Student: The target is the head-tail adaptor protein from Stappiaceae: MRKDLSAEVVNAEFEELGSEALYGPQACLVLWARDEDEGIDFGGASRPVGRSSLLKVRVSEVTPIQGGTFEVDGQSHKVIAKPLIKDRARLVWTCQVQPV
The starting antibody Fv, numbered sequentially along each chain, is: VH: QVQLVESGGGVVRPGRSLRLSCAASGFTFSDYHMNWVRQAPGKGLEWVAYIGLRRNSAYYRDSVKGRFTISRDDSKNTLYLQMNSLRTEDTAVYYCARYNKVTVGDGPKILIMDVWGLGTTVTVSS VL: DIVMTQSPLSLSVTPGEPASISCRSSQSLSEYYPVPALDWYLQKPGHSPQLLIYLASNRASGVPDRFSGSGSGTEYTLKISRVEAEDVGVYYCMQAYQAPNTFGQGTKLEIK

The predicted pose of the binder on its target:
Amino acid sequence: MRKDLSAEVVNAEFEELGSEALYGPQACLVLWARDEDEGIDFGGASRPVGRSSLLKVRVSEVTPIQGGTFEVDGQSHKVIAKPLIKDRARLVWTCQVQPV
Amino acid sequence: QVQLVESGGGVVRPGRSLRLSCAASGFTFSDYHMNWVRQAPGKGLEWVAYIGLRRNSAYYRDSVKGRFTISRDDSKNTLYLQMNSLRTEDTAVYYCARYNKVTVGDGPKILIMDVWGLGTTVTVSS
Amino acid sequence: DIVMTQSPLSLSVTPGEPASISCRSSQSLSEYYPVPALDWYLQKPGHSPQLLIYLASNRASGVPDRFSGSGSGTEYTLKISRVEAEDVGVYYCMQAYQAPNTFGQGTKLEIK
């Protein structure tokens, strides 16, 4: 099935390229994303260009919310906006985070 | 049959180094996240460090960061704690503990420290 | 760091009587997760710690049903419905909400 193929591809990407992380008591794999690929504003509306990054995590592992914290590479990152699912198969959360 | 056995403790002077080992048996060590937890004499438990399945997945309490290094060798089923620049406040019994992943109902998968080792004693004194 | 405060720090219980141990956190352990990130451990005399309760209320494998846990937010309780001699030891709560994981100072349970 098309959904099964999408899951296979997503899982392979996270398993090969992902970083170990914690979201509270939950272990997960995360991927850092480029801002230009994930933070596009339509209609010329701008948002603060800060020291934030995009962090991706699989829906099957965690359900992040604004205010939650990821521990990645020994450093805490706070989710500063409502996480979005941007992929067509709806398998991946995209989280805007800032170091704390 | 699941067992963790620490070794490498001893008496050392401040500023010296020790390397602790934790030998795992009875389970597939490479599938499990691991912790070091310590207990100073007559005191409570204090988490020290955590390591996931990947090399750069280590976390440390602030008081040991830069001095201690957690590592694992999956081919030897062994967890390590390299302790450099030891201080008297590092005096404790050191336990290794296995994180197991469990699911509560249909909810999230969470980590619990379900198996603990026997402990190894580190004494740092002048 | 999240500070975990236990009370009482010591208690003596007649066998067969109930016991209750409280644990308070300096911030909520349930705000961003569906269940509280609070675990309980028992360290019997001369032994390493053993897990009793995870996520506030779930008994670990092999733990008798006389042990129960409850709570949310910043307030958590471990109850023993009928204390037995084998329950002697020091009880610790631990938060798994964020790194570094931190323990309460311990509650020593003794038999009268």
């Amino acid at each position: 099935m098309r959904k099964d193929l999408s899951a296979e591809v997503v899982n392979a990407e996270f398993e090969e390229l992902g970083s170990e992380a914690l979201y509270g008591p939950q272990a997960c794999l995360v991927l850092w994303a480029r801002d230009e690929d994930e933070g596009i504003d339509f209609g010329g509306a701008s948002r603060p260009v800060g020291r934030s990054s995009l962090l991706k995590v699989r829906v099957s592992e965690v359900t992040p919310i604004q205010g939650g914290t990821f521990e990645v590479d020994g450093q805490s990152h706070k989710v500063i906006a409502k996480p979005l699912i941007k992929d067509r198969a709806r398998l991946v959360w995209t989280c805007q985070v800032q170091p704390v | 049959q699941v067992q963790l056995v620490e070794s490498g403790g001893g008496v050392v002077r401040p500023g010296r180094s020790l390397r602790l080992s934790c030998a795992a048996s009875g389970f597939t060590f490479s599938d499990y996240h691991m912790n070091w937890v310590r207990q100073a004499p007559g005191k409570g438990l204090e988490w020290v460090a955590y390591i996931g399945l990947r090399r750069n997945s280590a976390y440390y309490r602030d008081s040991v960061k830069g001095r201690f290094t957690i590592s694992r060798d999956d081919s030897k089923n062994t967890l390590y704690l390299q302790m450099n620049s030891l201080r008297t406040e590092d005096t404790a019994v050191y336990y290794c503990a296995r994180y197991n992943k469990v699911t509560v109902g249909d909810g999230p998968k969470i980590l619990i420290m379900d198996v603990w080792g026997l402990g190894t004693t580190v004494t740092v004194s002048s | 760091d999240i500070v975990m405060t236990q009370s009482p720090l010591s208690l003596s219980v007649t066998p067969g009587e109930p016991a209750s141990i409280s644990c308070r956190s300096s911030q909520s352990l349930s705000e961003y997760y569906p269940v509280p990130a609070l675990d309980w451990y028992l360290q019997k005399p001369g032994h390493s710690p053993q897990l009793l309760i995870y996520l506030a209320s779930n008994r670990a494998s092999g733990v008798p049903d006389r042990f129960s846990g409850s709570g949310s937010g910043t307030e958590y309780t471990l109850k023993i419905s009928r204390v037995e001699a084998e329950d002697v030891g020091v009880y610790y709560c631990m938060q798994a909400y964020q790194a570094p994981n931190t323990f309460g100072q311990g509650t020593k349970l003794e038999i009268k």

Tutor: Every structure here, like every gain, loss or neutral effect, is a computational estimate rather than a measurement.

Student: If VH Y59->N and VH K109->H were made, would binding suffer?

Tutor: No, it is predicted to hold steady. The shorter N59 keeps target G74 but no longer reaches E71, while H109, like the lysine, only grazes the target. The starting design remains the running best.

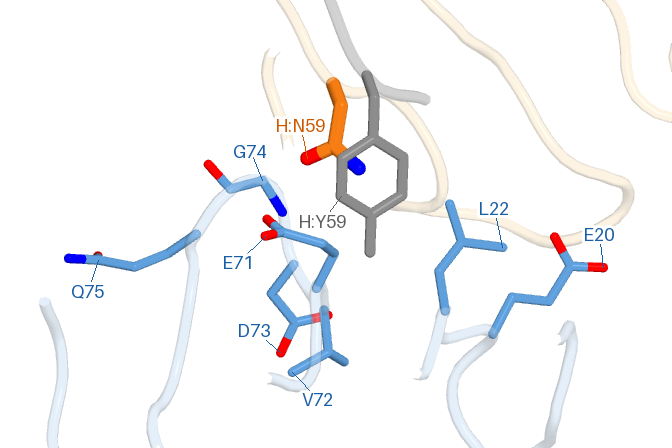
VH Y59->N, with the old side chain gray, the new one orange and target residues, including E71 and G74, blue. Here and below, any dashes link polar atoms that lie close in one sampled model; the description keeps to bonds found in a majority of the models.

Student: Would the mutant with VH R54->K and VL Y33->K hurt the binder's grip?

Tutor: Yes, predicted binding weakens greatly. R54 forms a salt bridge with target E15 and hydrogen bonds to the E15 and G18 backbones, while VL Y33 lies against target Y23, G24 and P25. Lysine lacks both arginine's branched bonding group and tyrosine's flat ring, but the mutant has no reliable structure to show which loss matters.

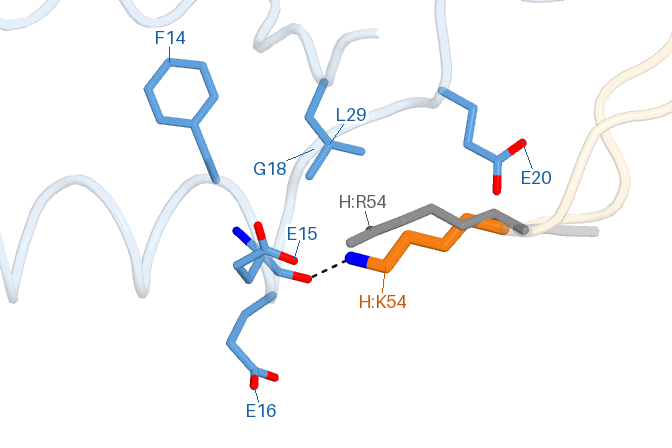
VH R54->K beside target E15, G18, E20 and L29.

Student: Judge VH H33->N with VL A96->W: does binding drop?

Tutor: No, it holds steady in the model. VH position 33 is marginal with either side chain. The bulky W96 settles against target L22 and P25, where alanine made little contact, yet the pair brings no net gain and is left behind.

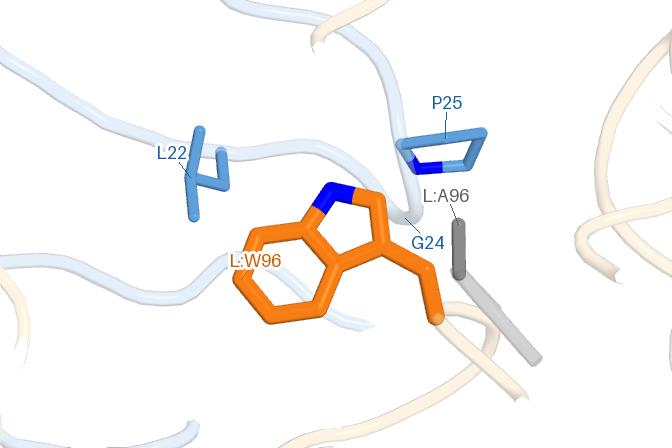
VL A96->W with target L22, G24 and P25.

Student: If VL A37->I and VL Y97->T were made, would binding suffer?

Tutor: Yes, it is expected to. A37 rests on target P25, and Y97 only brushes target G24. A branched isoleucine may crowd the proline, though that is a guess, since this mutant cannot be placed with confidence.

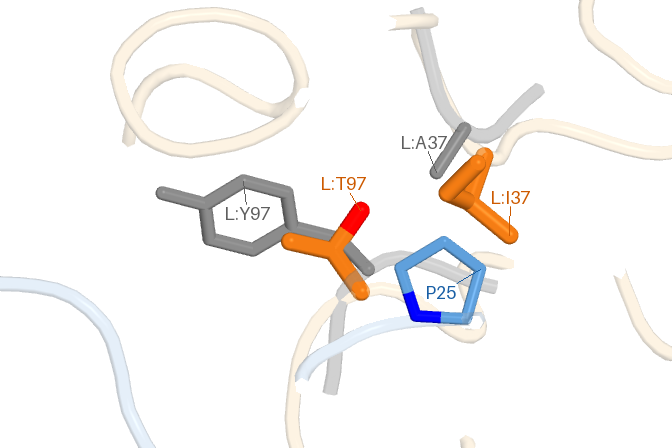
VL A37->I and VL Y97->T with target P25.

Student: Would VH L53->I with VL A37->S loosen the grip?

Tutor: Yes, modelled binding weakens. L53 leans on target E20 and A37 on target P25. Isoleucine branches closer to the backbone, and serine brings a hydroxyl toward a nonpolar ring. Either could spoil the fit, but the new contacts are too uncertain to say.

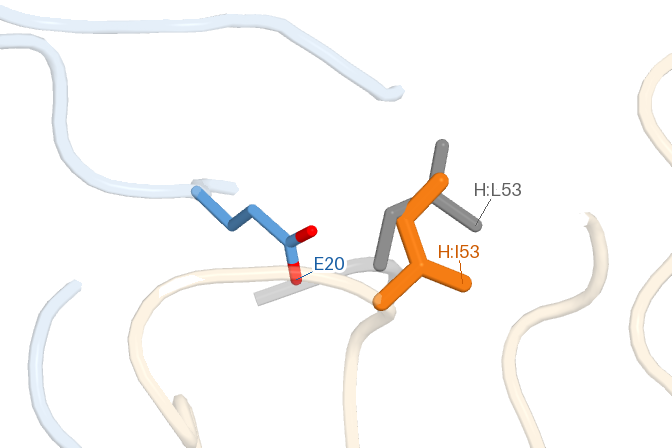
VH L53->I next to target E20.

Student: Judge VH Y50->E with VL Y32->F: does binding drop?

Tutor: No, the prediction is level. E50 largely gives up tyrosine's contact with target L22, which VH L111 now meets. F32 still covers target I65 through G68 and adds a backbone hydrogen bond to Y23, suggesting that the hydroxyl is dispensable there. The start is still the running best.

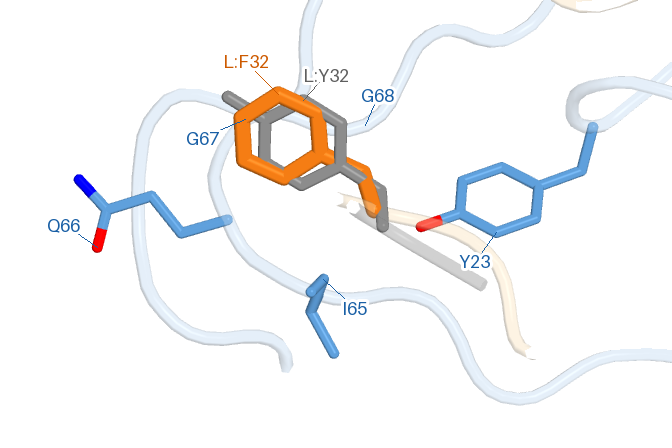
VL Y32->F with target Y23 and I65 through G68.

Student: If VH G107->V and VL Y97->K were made, would binding suffer?

Tutor: No, predicted binding improves greatly, and this becomes the running best. In CDR-H3, G107 has no lasting contact, whereas valine sits against target Q26. VH P108 trades its packing against Q26 for a backbone hydrogen bond, and VH K109 pairs backbones with target A27. Replacing flexible glycine may steady the loop. VL position 97 just skims target G24 either way, so valine is the likelier contributor, though the swaps come together.

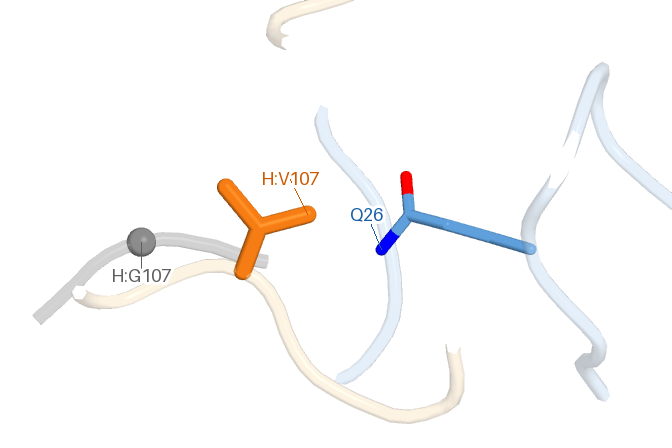
VH G107->V beside target Q26.

Student: Would VH R54->L with VL Y33->F hurt that design's grip?

Tutor: No, computed binding holds steady, and neither swap is kept. L54 stays against target E20 but loses the E15 salt bridge and the bonds to the E15 and G18 backbones, so these appear nonessential. F33 loses the hydrogen bond to target T69 but keeps a ring against Y23 and P25. Losing that ring may be what hurts the earlier double lysine mutant.

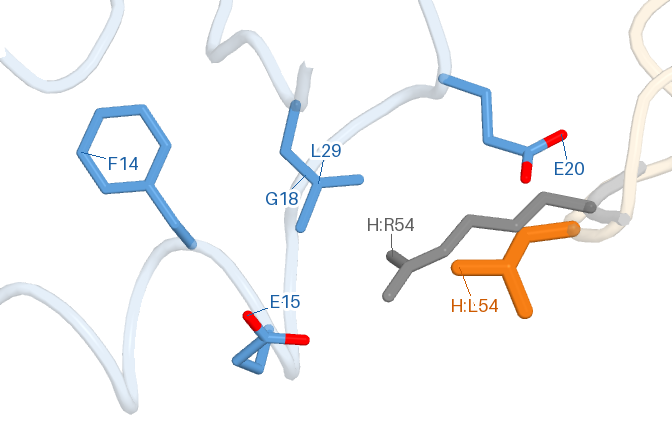
VH R54->L with target E15, G18 and E20.

Student: Judge VH I110->G with VL A96->K: does binding drop?

Tutor: Yes, it is predicted to drop. I110 covers target P25 and Q26, which glycine scarcely reaches, while K96 brings a charged side chain against P25. Lost nonpolar contact, a looser loop or the new charge could each contribute.

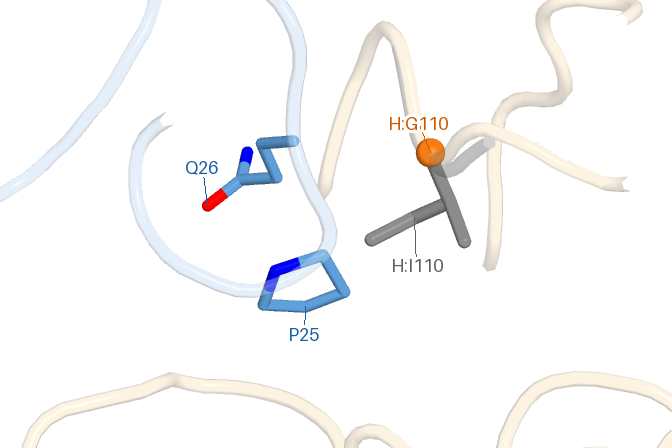
VH I110->G near target P25 and Q26.

Student: If VH H33->I and VH L111->D were made, would binding suffer?

Tutor: Yes, in the model it does. In the running best, H33 hydrogen bonds to target E20, which isoleucine's side chain cannot do. D111 keeps the backbone bond to target P25 but loses leucine's contact with A27. A carboxylate probably suits that nonpolar patch poorly, though either swap may carry the cost.

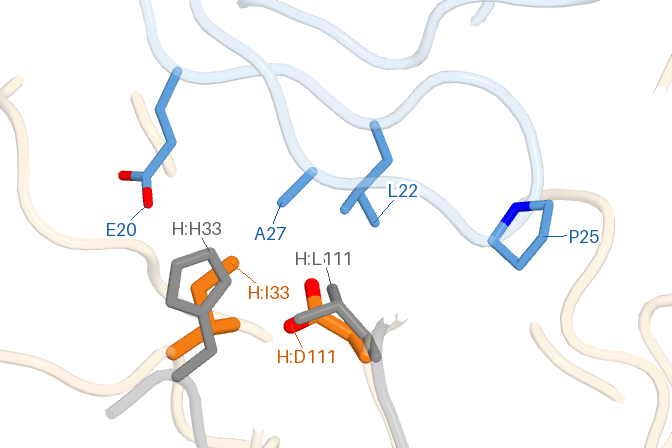
VH L111->D and VH H33->I with target E20, L22, P25 and A27.

Student: Would VH N56->K with VH I110->L weaken the grip?

Tutor: No, binding is expected to stay level, so the running best stands. N56 hardly meets target D73 and G74, and lysine finds no stable partner. L110 covers target P25 and Q26 as isoleucine does, suggesting that nonpolar bulk matters more than its exact shape.

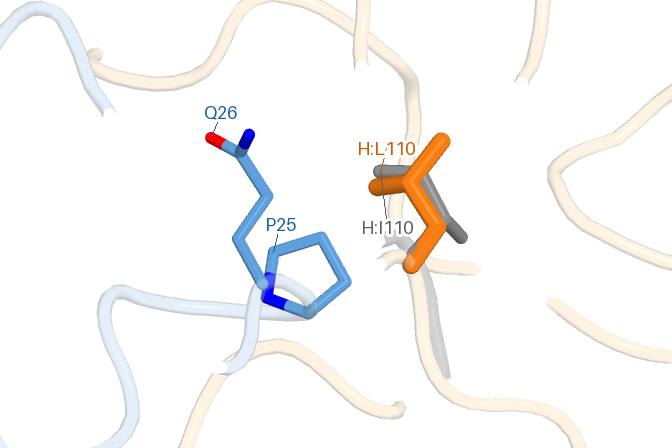
VH I110->L beside target P25 and Q26.

Student: Judge VH H33->R with VH K109->N: does binding drop?

Tutor: No, predicted binding climbs, and both swaps join the running best. R33 turns the hydrogen bond with target E20 into a salt bridge and reaches A27. K109 has a salt bridge with target E61 but sits near the positive target R58. Neutral N109 avoids that like charge, bonds to the E61 backbone and keeps the backbone pairing with A27. Better charge matching at either site could explain the gain.

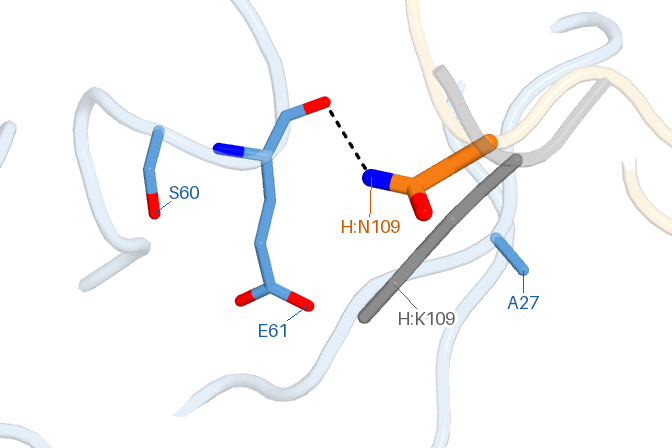
VH K109->N with target A27, S60 and E61.

Student: If VH R33->H and VH A58->P were made, would binding suffer?

Tutor: No, the estimate is about the same, and the running best stays. Histidine again hydrogen bonds to target E20 in place of the salt bridge, and VH position 58 remains at the fringe of target G74. VH N56 gains contacts with target S19 and E20, which may compensate, or the salt bridge may simply add little.

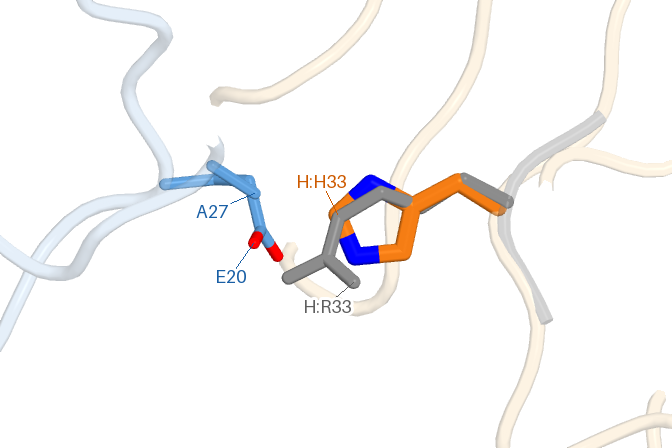
VH R33->H near target E20 and A27.

Student: Would VH Y59->L with VH L111->K hurt the grip?

Tutor: Yes, computed binding weakens. L59 keeps target G74 but loses Q75. K111 touches more of the target than leucine does, adding L22, Q26 and a bond to the G24 backbone, while VH N109 and VL L55 lose packing against target A27 and P25, respectively. Burying a charge may cost more than the new contacts repay.

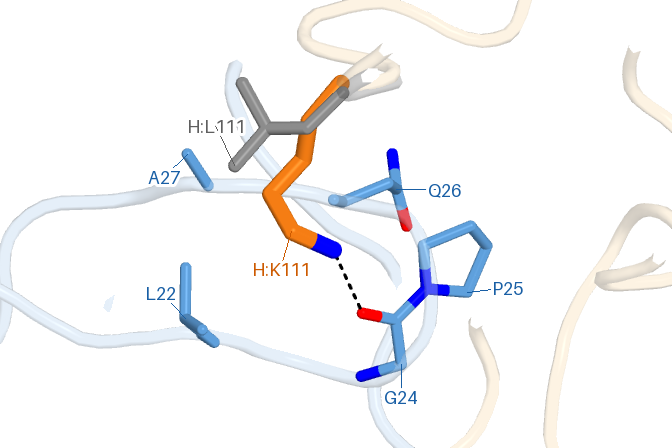
VH L111->K with target L22 and G24 through A27.

Student: Judge VH S57->R with VL Y32->W: does binding drop?

Tutor: Yes, it drops in the prediction. R57 keeps serine's contact with target E20 and adds a hydrogen bond to S19. W32 stays on target I65, G67 and G68, but bonds to the Q66 backbone instead of lying against that residue. These contacts do not explain the loss, although both swaps add bulk.

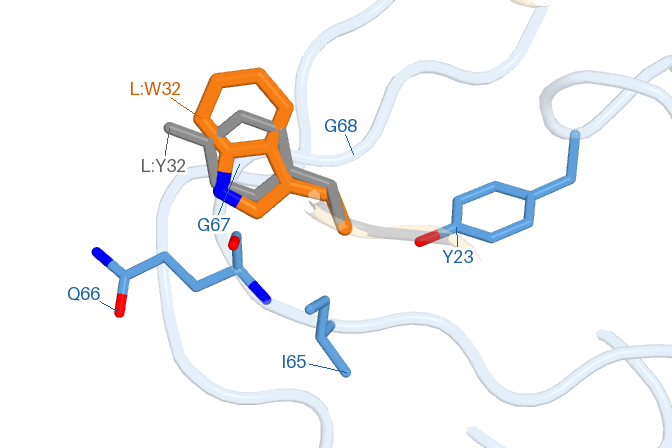
VL Y32->W beside target Y23 and I65 through G68.

Student: If VH Y59->N and VH K101->I were made, would binding suffer?

Tutor: No, it is expected to hold, and neither swap carries forward. N59 retains target G74 and lets go of Q75, while I101 loses only lysine's faint touch on target A27. A ring at VH position 59 again looks optional.

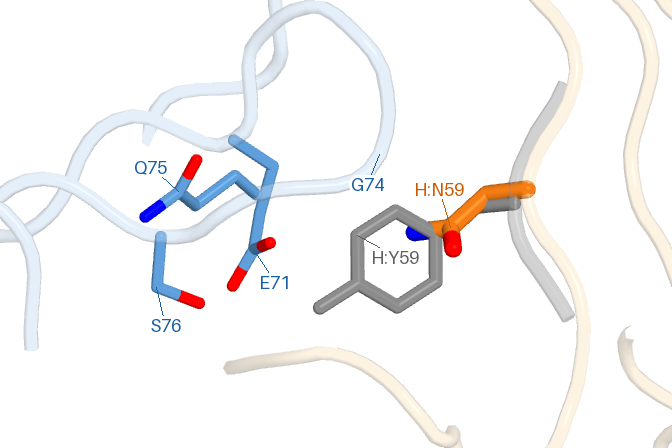
VH Y59->N with target E71, G74, Q75 and S76.

Student: Would VL K97->Y with VL A99->F loosen the grip?

Tutor: No, modelled binding stays level, leaving the running best unchanged. F99 keeps alanine's contact with target E71 and extends to L22. Y97, like lysine, only brushes target G24. That fits VH V107 driving the earlier gain, although F99 could mask a cost of restoring tyrosine.

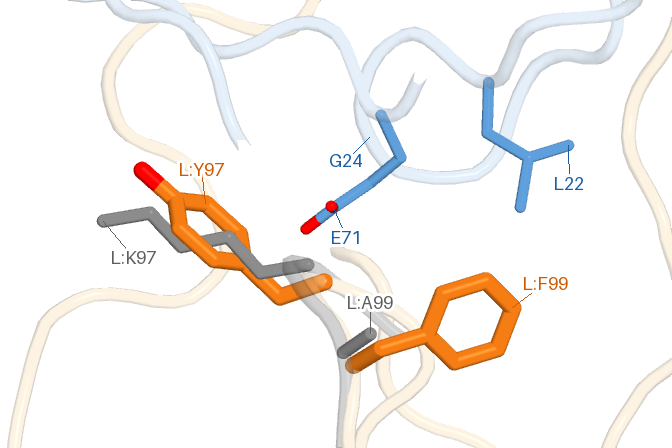
VL A99->F and VL K97->Y with target L22, G24 and E71.

Student: Judge VH R33->M with VL Y33->F: does binding drop?

Tutor: No, it is predicted to hold steady, and these swaps are not kept. VH M33 gives up the salt bridge to target E20, another hint that VH N109 matters more than R33, though no mutant isolates it. VL F33 again loses the bond to target T69 while keeping its ring on Y23 and P25.

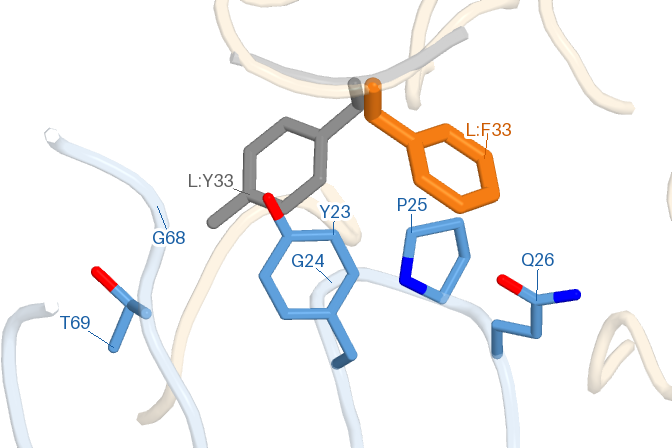
VL Y33->F near target Y23, P25, Q26 and T69.

Student: Which design ranks best overall?

Tutor: The one carrying VH H33->R, VH G107->V, VH K109->N and VL Y97->K, which is predicted to bind far better than the start: VH: QVQLVESGGGVVRPGRSLRLSCAASGFTFSDYRMNWVRQAPGKGLEWVAYIGLRRNSAYYRDSVKGRFTISRDDSKNTLYLQMNSLRTEDTAVYYCARYNKVTVGDVPNILIMDVWGLGTTVTVSS VL: DIVMTQSPLSLSVTPGEPASISCRSSQSLSEYYPVPALDWYLQKPGHSPQLLIYLASNRASGVPDRFSGSGSGTEYTLKISRVEAEDVGVYYCMQAKQAPNTFGQGTKLEIK

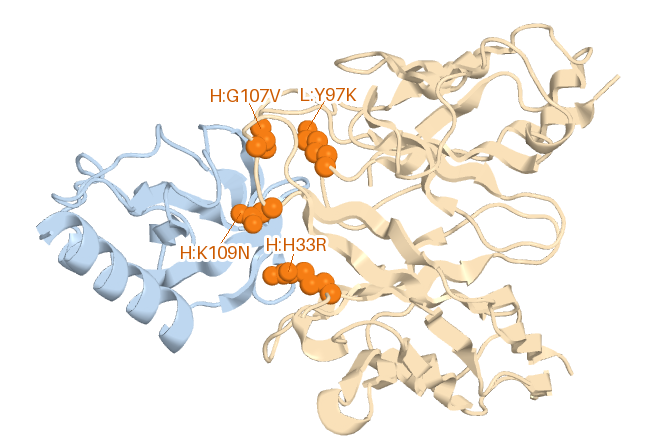
The whole final complex, with the target pale blue, the binder pale orange and side chains that differ from the start as orange spheres.

Student: What does this target want from a binder?

Tutor: The predictions favor a CDR-H3 that runs along target P25, Q26 and A27, held by backbone hydrogen bonds. That means valine at VH 107, neutral asparagine at 109, isoleucine or leucine at 110 and leucine at 111. In CDR-L1, they favor tyrosine or phenylalanine at VL 32, against target I65 through G68, and at VL 33, against target Y23 and P25, with a small alanine at VL 37. VH R33 and R54 complement target E20 and E15, but their salt bridges appear replaceable, as does the ring of VH Y59.

The predictions argue against either charge at VH 111, glycine at VH 110, lysine at VL 33, and a larger or polar residue at VL 37. Enlarging VH 57 and VL 32 together also fares poorly. Each of these comes from paired swaps, so the blame on any single position remains an inference.